Side-chain requirements of a nanobody against a bacterial BON domain

A valine sits on one helix of the BON domain-containing protein from a Gammaproteobacteria bacterium, offering a greasy spot just beyond a run of charged residues. This helix and a nearby strand form the site addressed here by a nanobody of 124 residues. Every structure and every effect on binding described below comes from a computational prediction, and none has been measured.

The target sequence, which may be a single domain of the protein, is: MVGSEGRTIGEYTDDRGIHTIVKVRLIKEASILARRINVDVHKGVVTLYGRVRSESERRRAKELVVTVKGVTTVEDRLLVRP

The starting nanobody is: QVKLEESGGGLVQAGGSLRLSCAASERGVVPIIMAWFRQAPGAEREFVAVIRLYEGSTYYADSVKGRFTISRDNAKVTVYLQMNNLKREDTAVYFCAVFTRNTYDYTVENVDYWGQGTQVTVSS

Predicted starting complex, target first:
């Protein structure tokens, strides 16, 4: 009953793991220019900042991040710069 | 901070339909879950419907299942409540609610942000 609470088994949800998953998802998404997007993760809170080229790109970036396991809150600080 | 703007309330005959909408601010803290609650005169605020914005799943109070549909706008942080076959007991102030934390506990106490409410009145 206790074995999994004190040890991480399987799913990796700490901030470093979340950051990696988020970066990978952004990089793989064809509609996103990931090199202009910065990601901070602190205690499951993900902050997105930097630049996107359109409102649709901004929405897509948030969509990819909100579904990542371990994310509790997302802060959108992206700027739209076509 | 999340700002909410509700619209679509009004007076309607029993058996009729209304569509409520609620738009949320798109910058800052990101809404993850949006819901509708309602409060009839002299009653406590009660859950009506919820949509998980990015997963698309929905849940409804038993009293509105089959009559109400919650949906979202693909382009905006906006949700709608389509209310069909309205009954006198649906008369209430309807409140938009936002959860900014990923939860499955859709209770009044867990709501992070409330709208101002929009009145729905169903007459016979």
């Amino acid at each position: 009953m206790v074995g999994s609470e004190g040890r991480t088994i399987g799913e990796y949800t700490d901030d470093r793991g979340i950051h990696t998953i988020v970066k990978v998802r952004l990089i793989k998404e064809a509609s996103i220019l990931a090199r202009r997007i910065n990601v901070d993760v602190h205690k499951g809170v993900v902050t997105l900042y930097g630049r996107v080229r359109s409102e649709s790109e901004r929405r897509r970036a948030k969509e990819l991040v909100v579904t990542v396991k371990g994310v509790t809150t997302v802060e959108d600080r992206l700027l739209v710069r076509p | 901070q999340v700002k909410l703007e509700e619209s679509g309330g009004g007076l309607v005959q029993a058996g009729g339909s209304l569509r409520l909408s609620c738009a949320a601010s798109e910058r800052g803290v990101v809404p993850i879950i949006m819901a509708w609650f309602r409060q009839a005169p002299g009653a406590e605020r009660e859950f009506v419907a919820v949509i998980r914005l990015y997963e698309g799943s929905t849940y409804y109070a038993d009293s509105v299942k089959g009559r109400f549909t919650i949906s979202r706008d693909n382009a905006k942080v906006t949700v709608y409540l389509q209310m069909n076959n309205l009954k006198r007991e649906d008369t209430a102030v309807y409140f938009c609610a936002v959860f900014t934390r990923n939860t499955y506990d859709y209770t009044v106490e867990n709501v992070d942000y409330w709208g101002q409410g929009t009145q729905v009145t169903v007459s016979s």

Residues are numbered sequentially along each chain, without an antibody numbering scheme. At the start, the binder's CDR1 runs along the target strand, with Gly28 and Val30 forming backbone hydrogen bonds to target Asp76 and Val74. Ile32 of CDR1 and Tyr54 of CDR2 rest on the helical valine, target Val66. All mutations are in the binder, and each design is compared with the baseline, the best design up to that point.

Gly28Asp + Ile32Tyr + Tyr54Ser is predicted to impair binding, and the complex cannot be modelled with confidence. Both side chains covering target Val66 are replaced, one by a bulkier ring and one by a small polar group, while a new carboxylate sits near target Asp76. Any of these could be responsible.

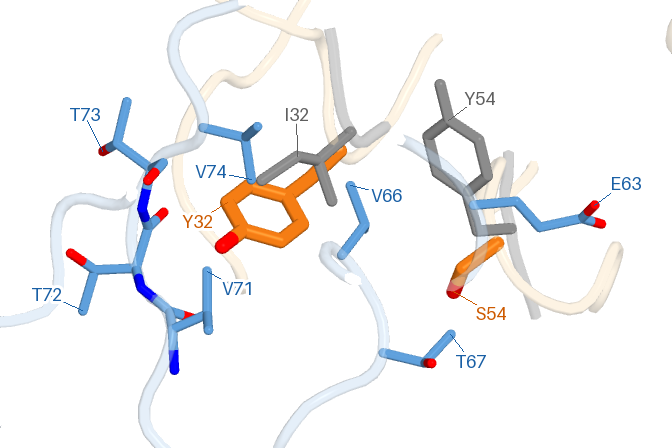
Tyr54Ser and Ile32Tyr overlaid on the baseline pose near target Glu63 and Val66, with old side chains gray, new ones orange and target residues blue. Throughout, dashed lines are the polar contacts of just the one model drawn; the discussion ignores those that don't recur across predictions.

Tyr54Arg alone gives a poorer predicted binder, with no reliable pose. The tyrosine lies against target Glu63 and Val66. Arginine could in principle pair with the glutamate, but it probably covers the valine less well and brings positive charge toward target Lys62.

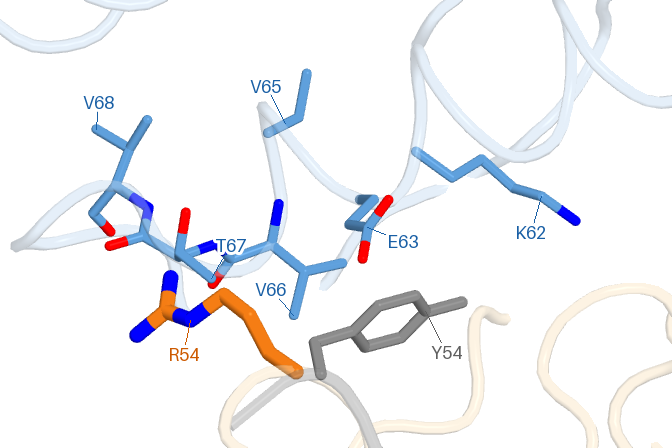
Tyr54Arg overlaid on the baseline pose near target Lys62, Glu63 and Val66.

With Gly28Phe + Ile32Val + Tyr54Phe, predicted affinity is lower and the binding mode uncertain. The side chains on target Val66 lose only a methyl and a hydroxyl, whereas the glycine paired with target Asp76 gains a whole ring. The subtle changes cannot be separated from the drastic one.

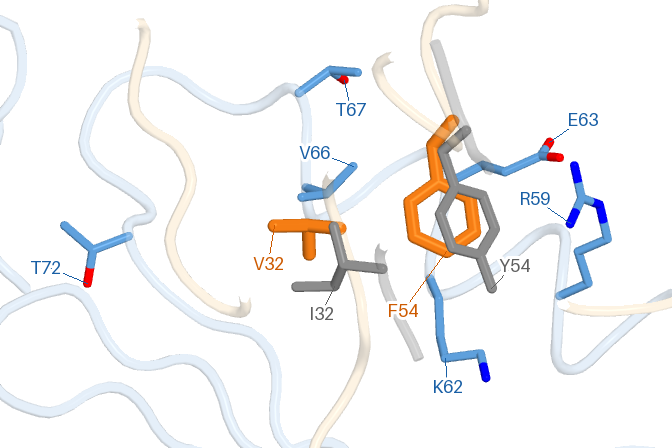
Tyr54Phe and Ile32Val near target Glu63, Val66 and Thr72.

Asn102Gly, in CDR3, reduces predicted binding and leaves no dependable pose. The asparagine only grazes target Val71 and Thr72, so lost contacts hardly explain this. Glycine may make the loop too flexible.

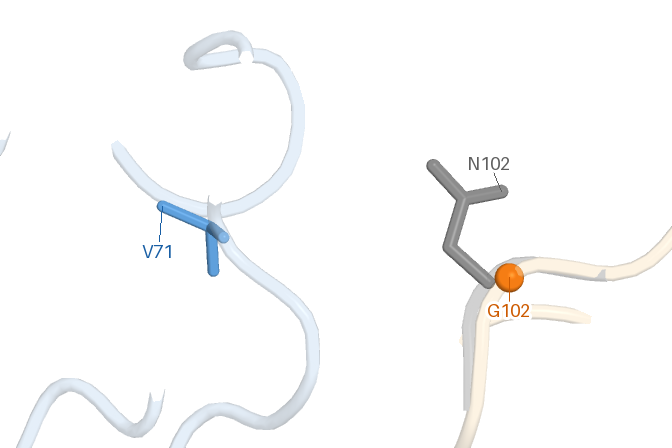
Asn102Gly overlaid on the baseline pose beside target Val71.

Arg27Ile + Tyr54His is a poorer predicted binder whose placement is unresolved. Arg27 in CDR1 lies against target Arg58, despite their shared charge, and hydrogen-bonds to the backbone of target Leu78. Isoleucine removes the repulsion but cannot make that bond, and histidine offers target Val66 a smaller, more polar ring.

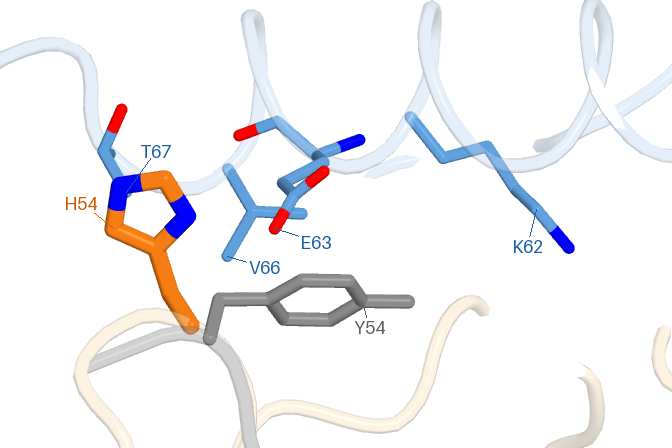
Tyr54His overlaid on the baseline pose near target Glu63 and Val66.

Predicted binding is reduced by Arg101Tyr, which yields no trustworthy complex. This CDR3 arginine merely brushes target Thr72 and Thr73, and its contacts do not account for the outcome.

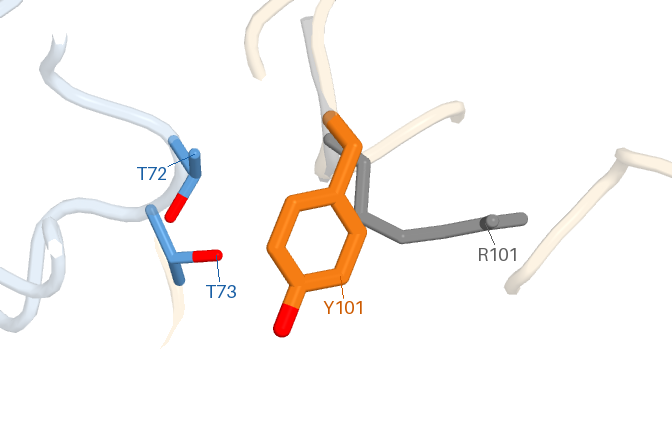
Arg101Tyr overlaid on the baseline pose beside target Thr72 and Thr73.

Glu26Asp + Gly28Lys + Val29Met lowers predicted affinity, and the model finds no convincing pose. All three CDR1 positions bond through their backbones, 26 to target Arg58 and Lys62, 28 to Asp76 and 29 to Glu75. New side chains could disturb these bonds indirectly by reshaping the loop.

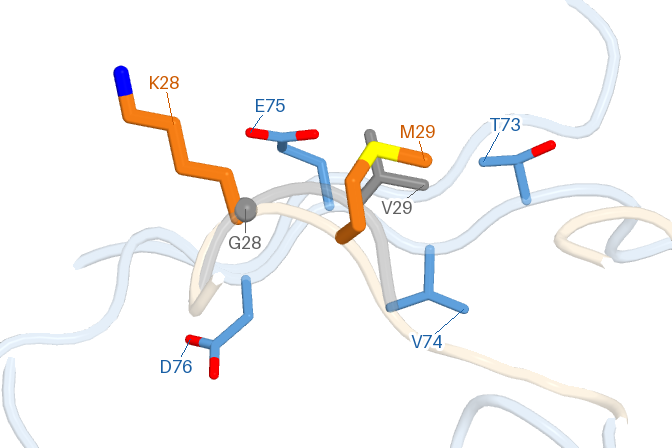
Gly28Lys and Val29Met overlaid on the baseline pose along target Thr73 to Asp76.

Gly28Ala is predicted to impair binding, again without a secure pose. A methyl group can add little contact, and it may restrict the backbone that pairs with target Asp76, although this remains an inference.

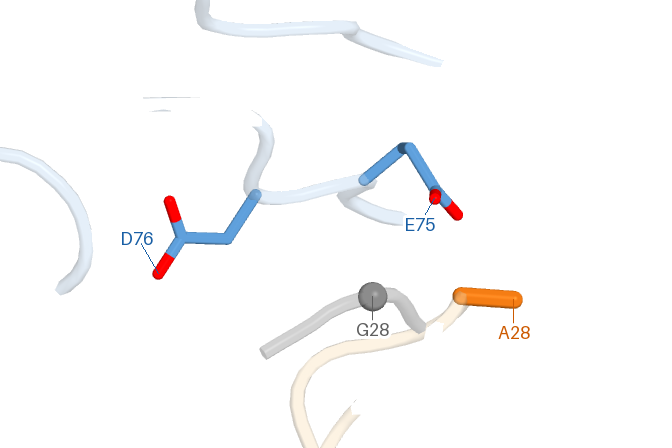
Gly28Ala overlaid on the baseline pose beside target Glu75 and Asp76.

For Arg27Asn + Tyr54Asn, predicted binding is reduced and the docking is unreliable. A short amide is unlikely either to reach the backbone of target Leu78 from position 27 or to replace the ring over target Glu63 and Val66.

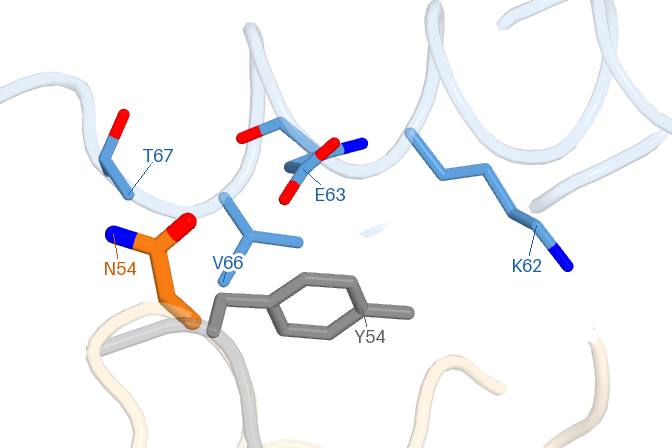
Tyr54Asn overlaid on the baseline pose near target Glu63 and Val66.

Arg27Tyr + Asn102Asp makes a poorer predicted binder with no settled pose. The arginine's contacts with target Arg58 and Leu78 are given up, and a negative charge appears beside the uncharged target Val71 and Thr72. This design alone cannot show which matters.

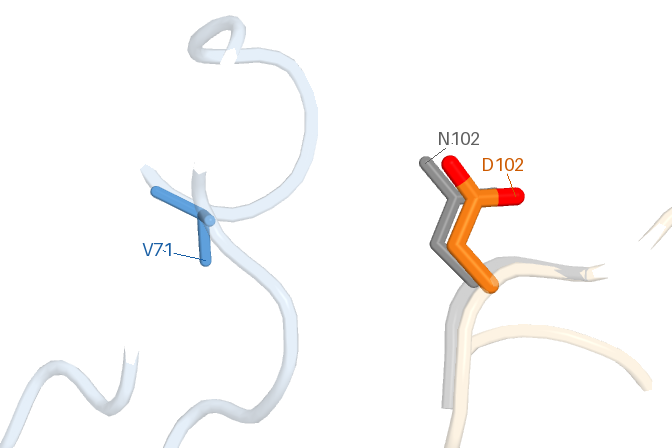
Asn102Asp overlaid on the baseline pose beside target Val71.

Predicted affinity is lower with Glu26Lys, and the pose is in doubt. The glutamate sits near the like-charged target Glu55, so a charge reversal might seem helpful. Its backbone, however, bonds to target Arg58 and Lys62, which would probably repel a lysine.

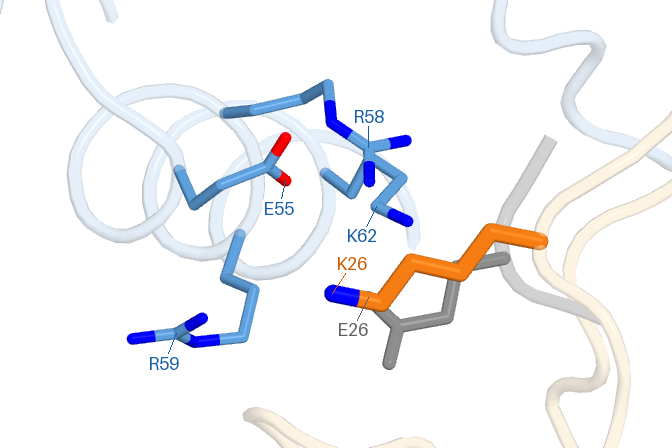
Glu26Lys overlaid on the baseline pose among target Glu55, Arg58 and Lys62.

Arg27Tyr + Tyr104Asp is predicted to improve binding and becomes the baseline. Tyr27 loses the bond to target Leu78, but still rests on target Arg58, now without repulsion, and hydrogen-bonds to it and to target Glu55. Elsewhere, binder Val30 gains packing on target Asp76, Tyr54 on target Lys62, and the binder's own Glu55 on target Thr67. Position 104 in CDR3 has no persistent contact before or after. Since Arg27Tyr fares worse alongside Asn102Asp, the accompanying mutation evidently matters, and the tyrosine cannot take sole credit.

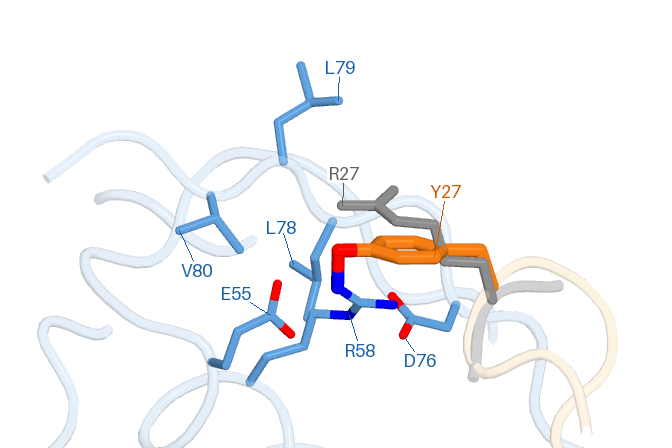
Arg27Tyr near target Glu55, Arg58 and Leu78.

Tyr27Gln + Val30Leu + Thr100Pro is a far poorer predicted binder, lacking a credible pose. Val30 fits against target Lys62, Val74 and Asp76 while pairing with the Val74 backbone, and a longer leucine may push the chains apart. The design also removes the ring from target Arg58 and puts a rigid proline in CDR3 near target Thr72 and Thr73, so the cause is ambiguous.

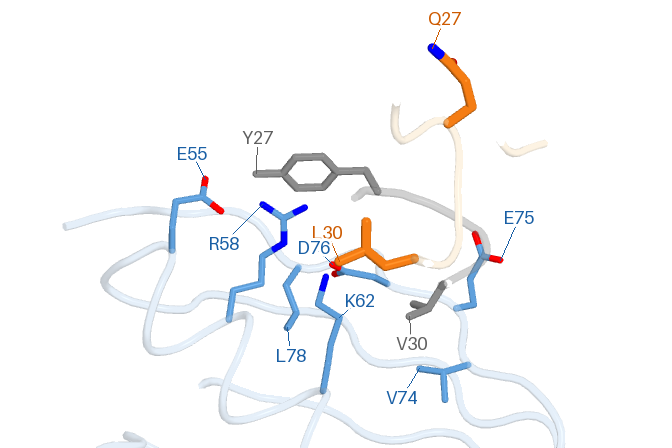
Val30Leu and Tyr27Gln overlaid on the baseline pose near target Arg58, Lys62 and Val74.

With Gly28His, predicted binding is greatly improved, and the mutation is carried forward. Histidine keeps the backbone pairing with target Asp76, adds a side-chain hydrogen bond to that residue's backbone, and both packs against and hydrogen-bonds to target Arg77. The neighbouring residues shift as well. Binder Glu26 leaves target Glu55 and Arg58 and forms a salt bridge with Lys62, although it approaches the like-charged Asp76, and Tyr27 lifts off Arg58. A flat ring that also forms hydrogen bonds seems to repay the loss of glycine's flexibility in a way that alanine does not.

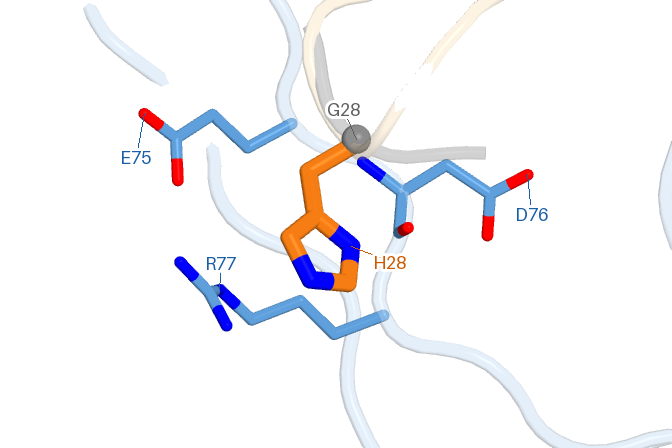
Gly28His beside target Glu75, Asp76 and Arg77.

Glu55Arg + Asn102Tyr is predicted to impair binding severely, and no pose is well supported. In this baseline, binder Glu55 of CDR2 rests on target Thr67, while Asn102 lies against target Thr72 and pairs with its backbone. A charge reversal at the first position or a bulky ring at the second could upset this end of the site.

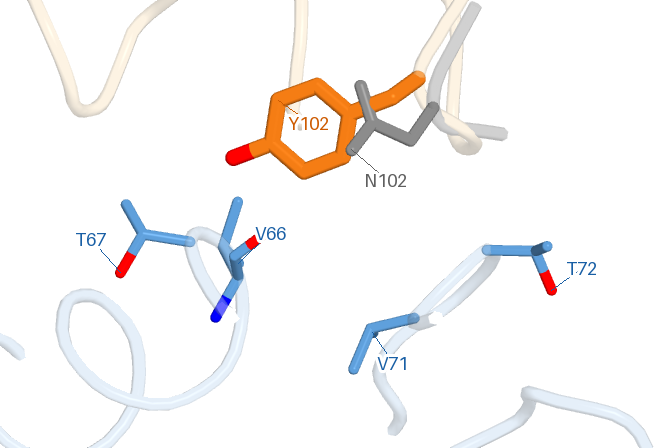
Asn102Tyr overlaid on the baseline pose near target Thr67, Val71 and Thr72.

Predicted affinity is higher for Tyr27Arg + Val29Leu + Ser57Asn, which becomes the new baseline. Tyr27 has by now no stable contact, and the restored arginine only skims target Asp76. Leu29, like the valine, lightly touches target Thr73 and Val74, and position 57 in CDR2 makes no lasting contact in either form. These contacts do not explain the gain.

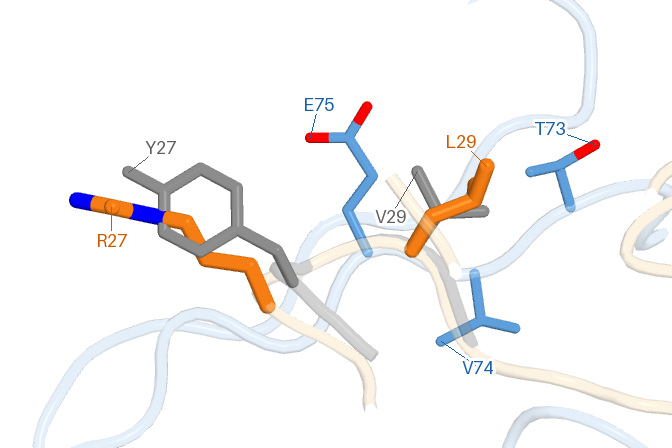
Val29Leu and Tyr27Arg, with target Thr73, Val74 and Glu75.

Arg27Asn + Tyr54Leu + Asn102Trp sharply reduces predicted binding and leaves the pose undetermined. Arg27 has little contact to lose, but Tyr54 now spans target Arg59, Lys62, Glu63 and Val66, a surface that leucine probably cannot cover. Tryptophan also removes the amide with which Asn102 now bonds to the backbone of target Val71.

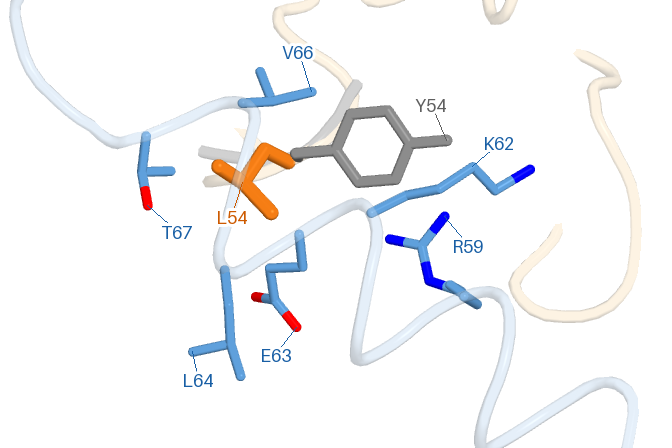
Tyr54Leu overlaid on the baseline pose near target Arg59, Lys62, Glu63 and Val66.

Leu53Arg + Tyr54Lys gives a much poorer predicted binder that cannot be placed reliably. The backbone of Leu53 in CDR2 hydrogen-bonds to target Arg59. Adding positive charges beside Arg59 and Lys62 probably causes repulsion, compounding the loss of the tyrosine ring.

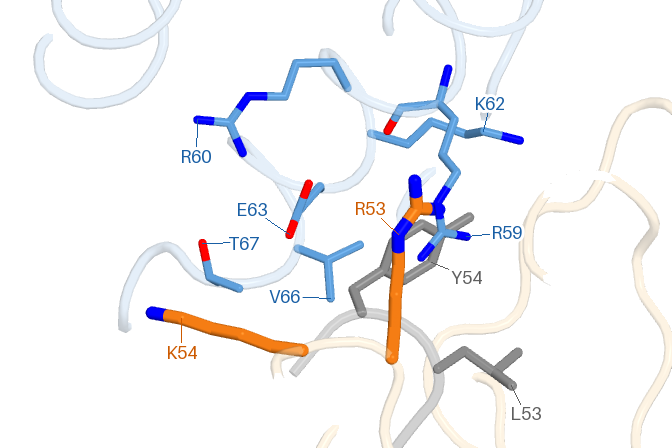
Tyr54Lys and Leu53Arg overlaid on the baseline pose near target Arg59, Lys62 and Glu63.

With His28Gly, predicted affinity is far lower and confidence in the pose is lost. Glycine can still pair with target Asp76, but has no side chain to bond to that backbone or engage Arg77. This isolated reversal supports the importance of the histidine.

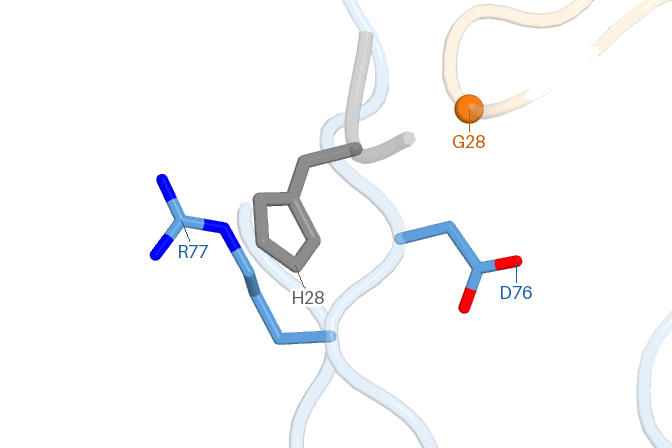
His28Gly overlaid on the baseline pose beside target Asp76 and Arg77.

The best design overall carries Gly28His + Val29Leu + Ser57Asn + Tyr104Asp, with position 27 back to arginine. It is a far better predicted binder than the starting nanobody, and its interface is modelled with confidence.

Its sequence is: QVKLEESGGGLVQAGGSLRLSCAASERHLVPIIMAWFRQAPGAEREFVAVIRLYEGNTYYADSVKGRFTISRDNAKVTVYLQMNNLKREDTAVYFCAVFTRNTDDYTVENVDYWGQGTQVTVSS

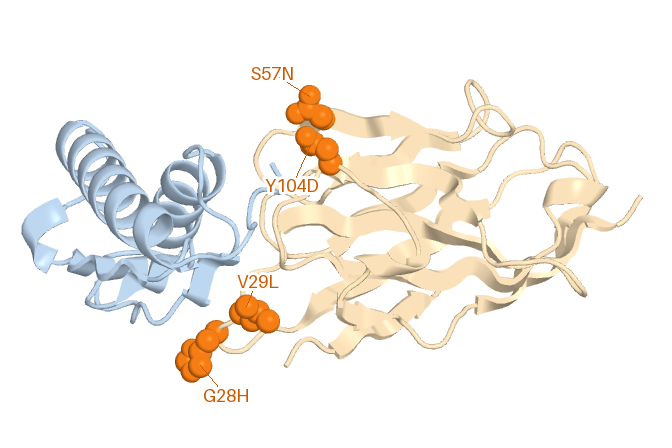
The final complex, with the target pale blue, the binder pale orange and side chains that differ from the start as orange spheres.

The predictions favor a binder that pairs with the backbone of the target strand and covers the adjacent helix. The strongest evidence is for histidine at binder position 28, engaging target Asp76 and Arg77. Around it, the favored design has a compact valine at 30 against target Val74, an acidic residue at 26 for Lys62, and asparagine at 102 for the backbone of Val71 and Thr72. On the helix, it keeps Ile32 on Val66, Tyr54 across Arg59 to Val66, and the binder's Glu55 on Thr67. Every design replacing Tyr54 or Asn102 is predicted to bind less well, although most carry other mutations, and positions 30, 32 and 55 are never varied alone. Positions 27, 29, 57 and 104 make little final contact and suggest no firm rule. The predictions argue against positive charge at 26 or 54, near the target's basic helix residues, against glycine or alanine in place of His28, and against assuming that lightly touching CDR3 residues are free to change.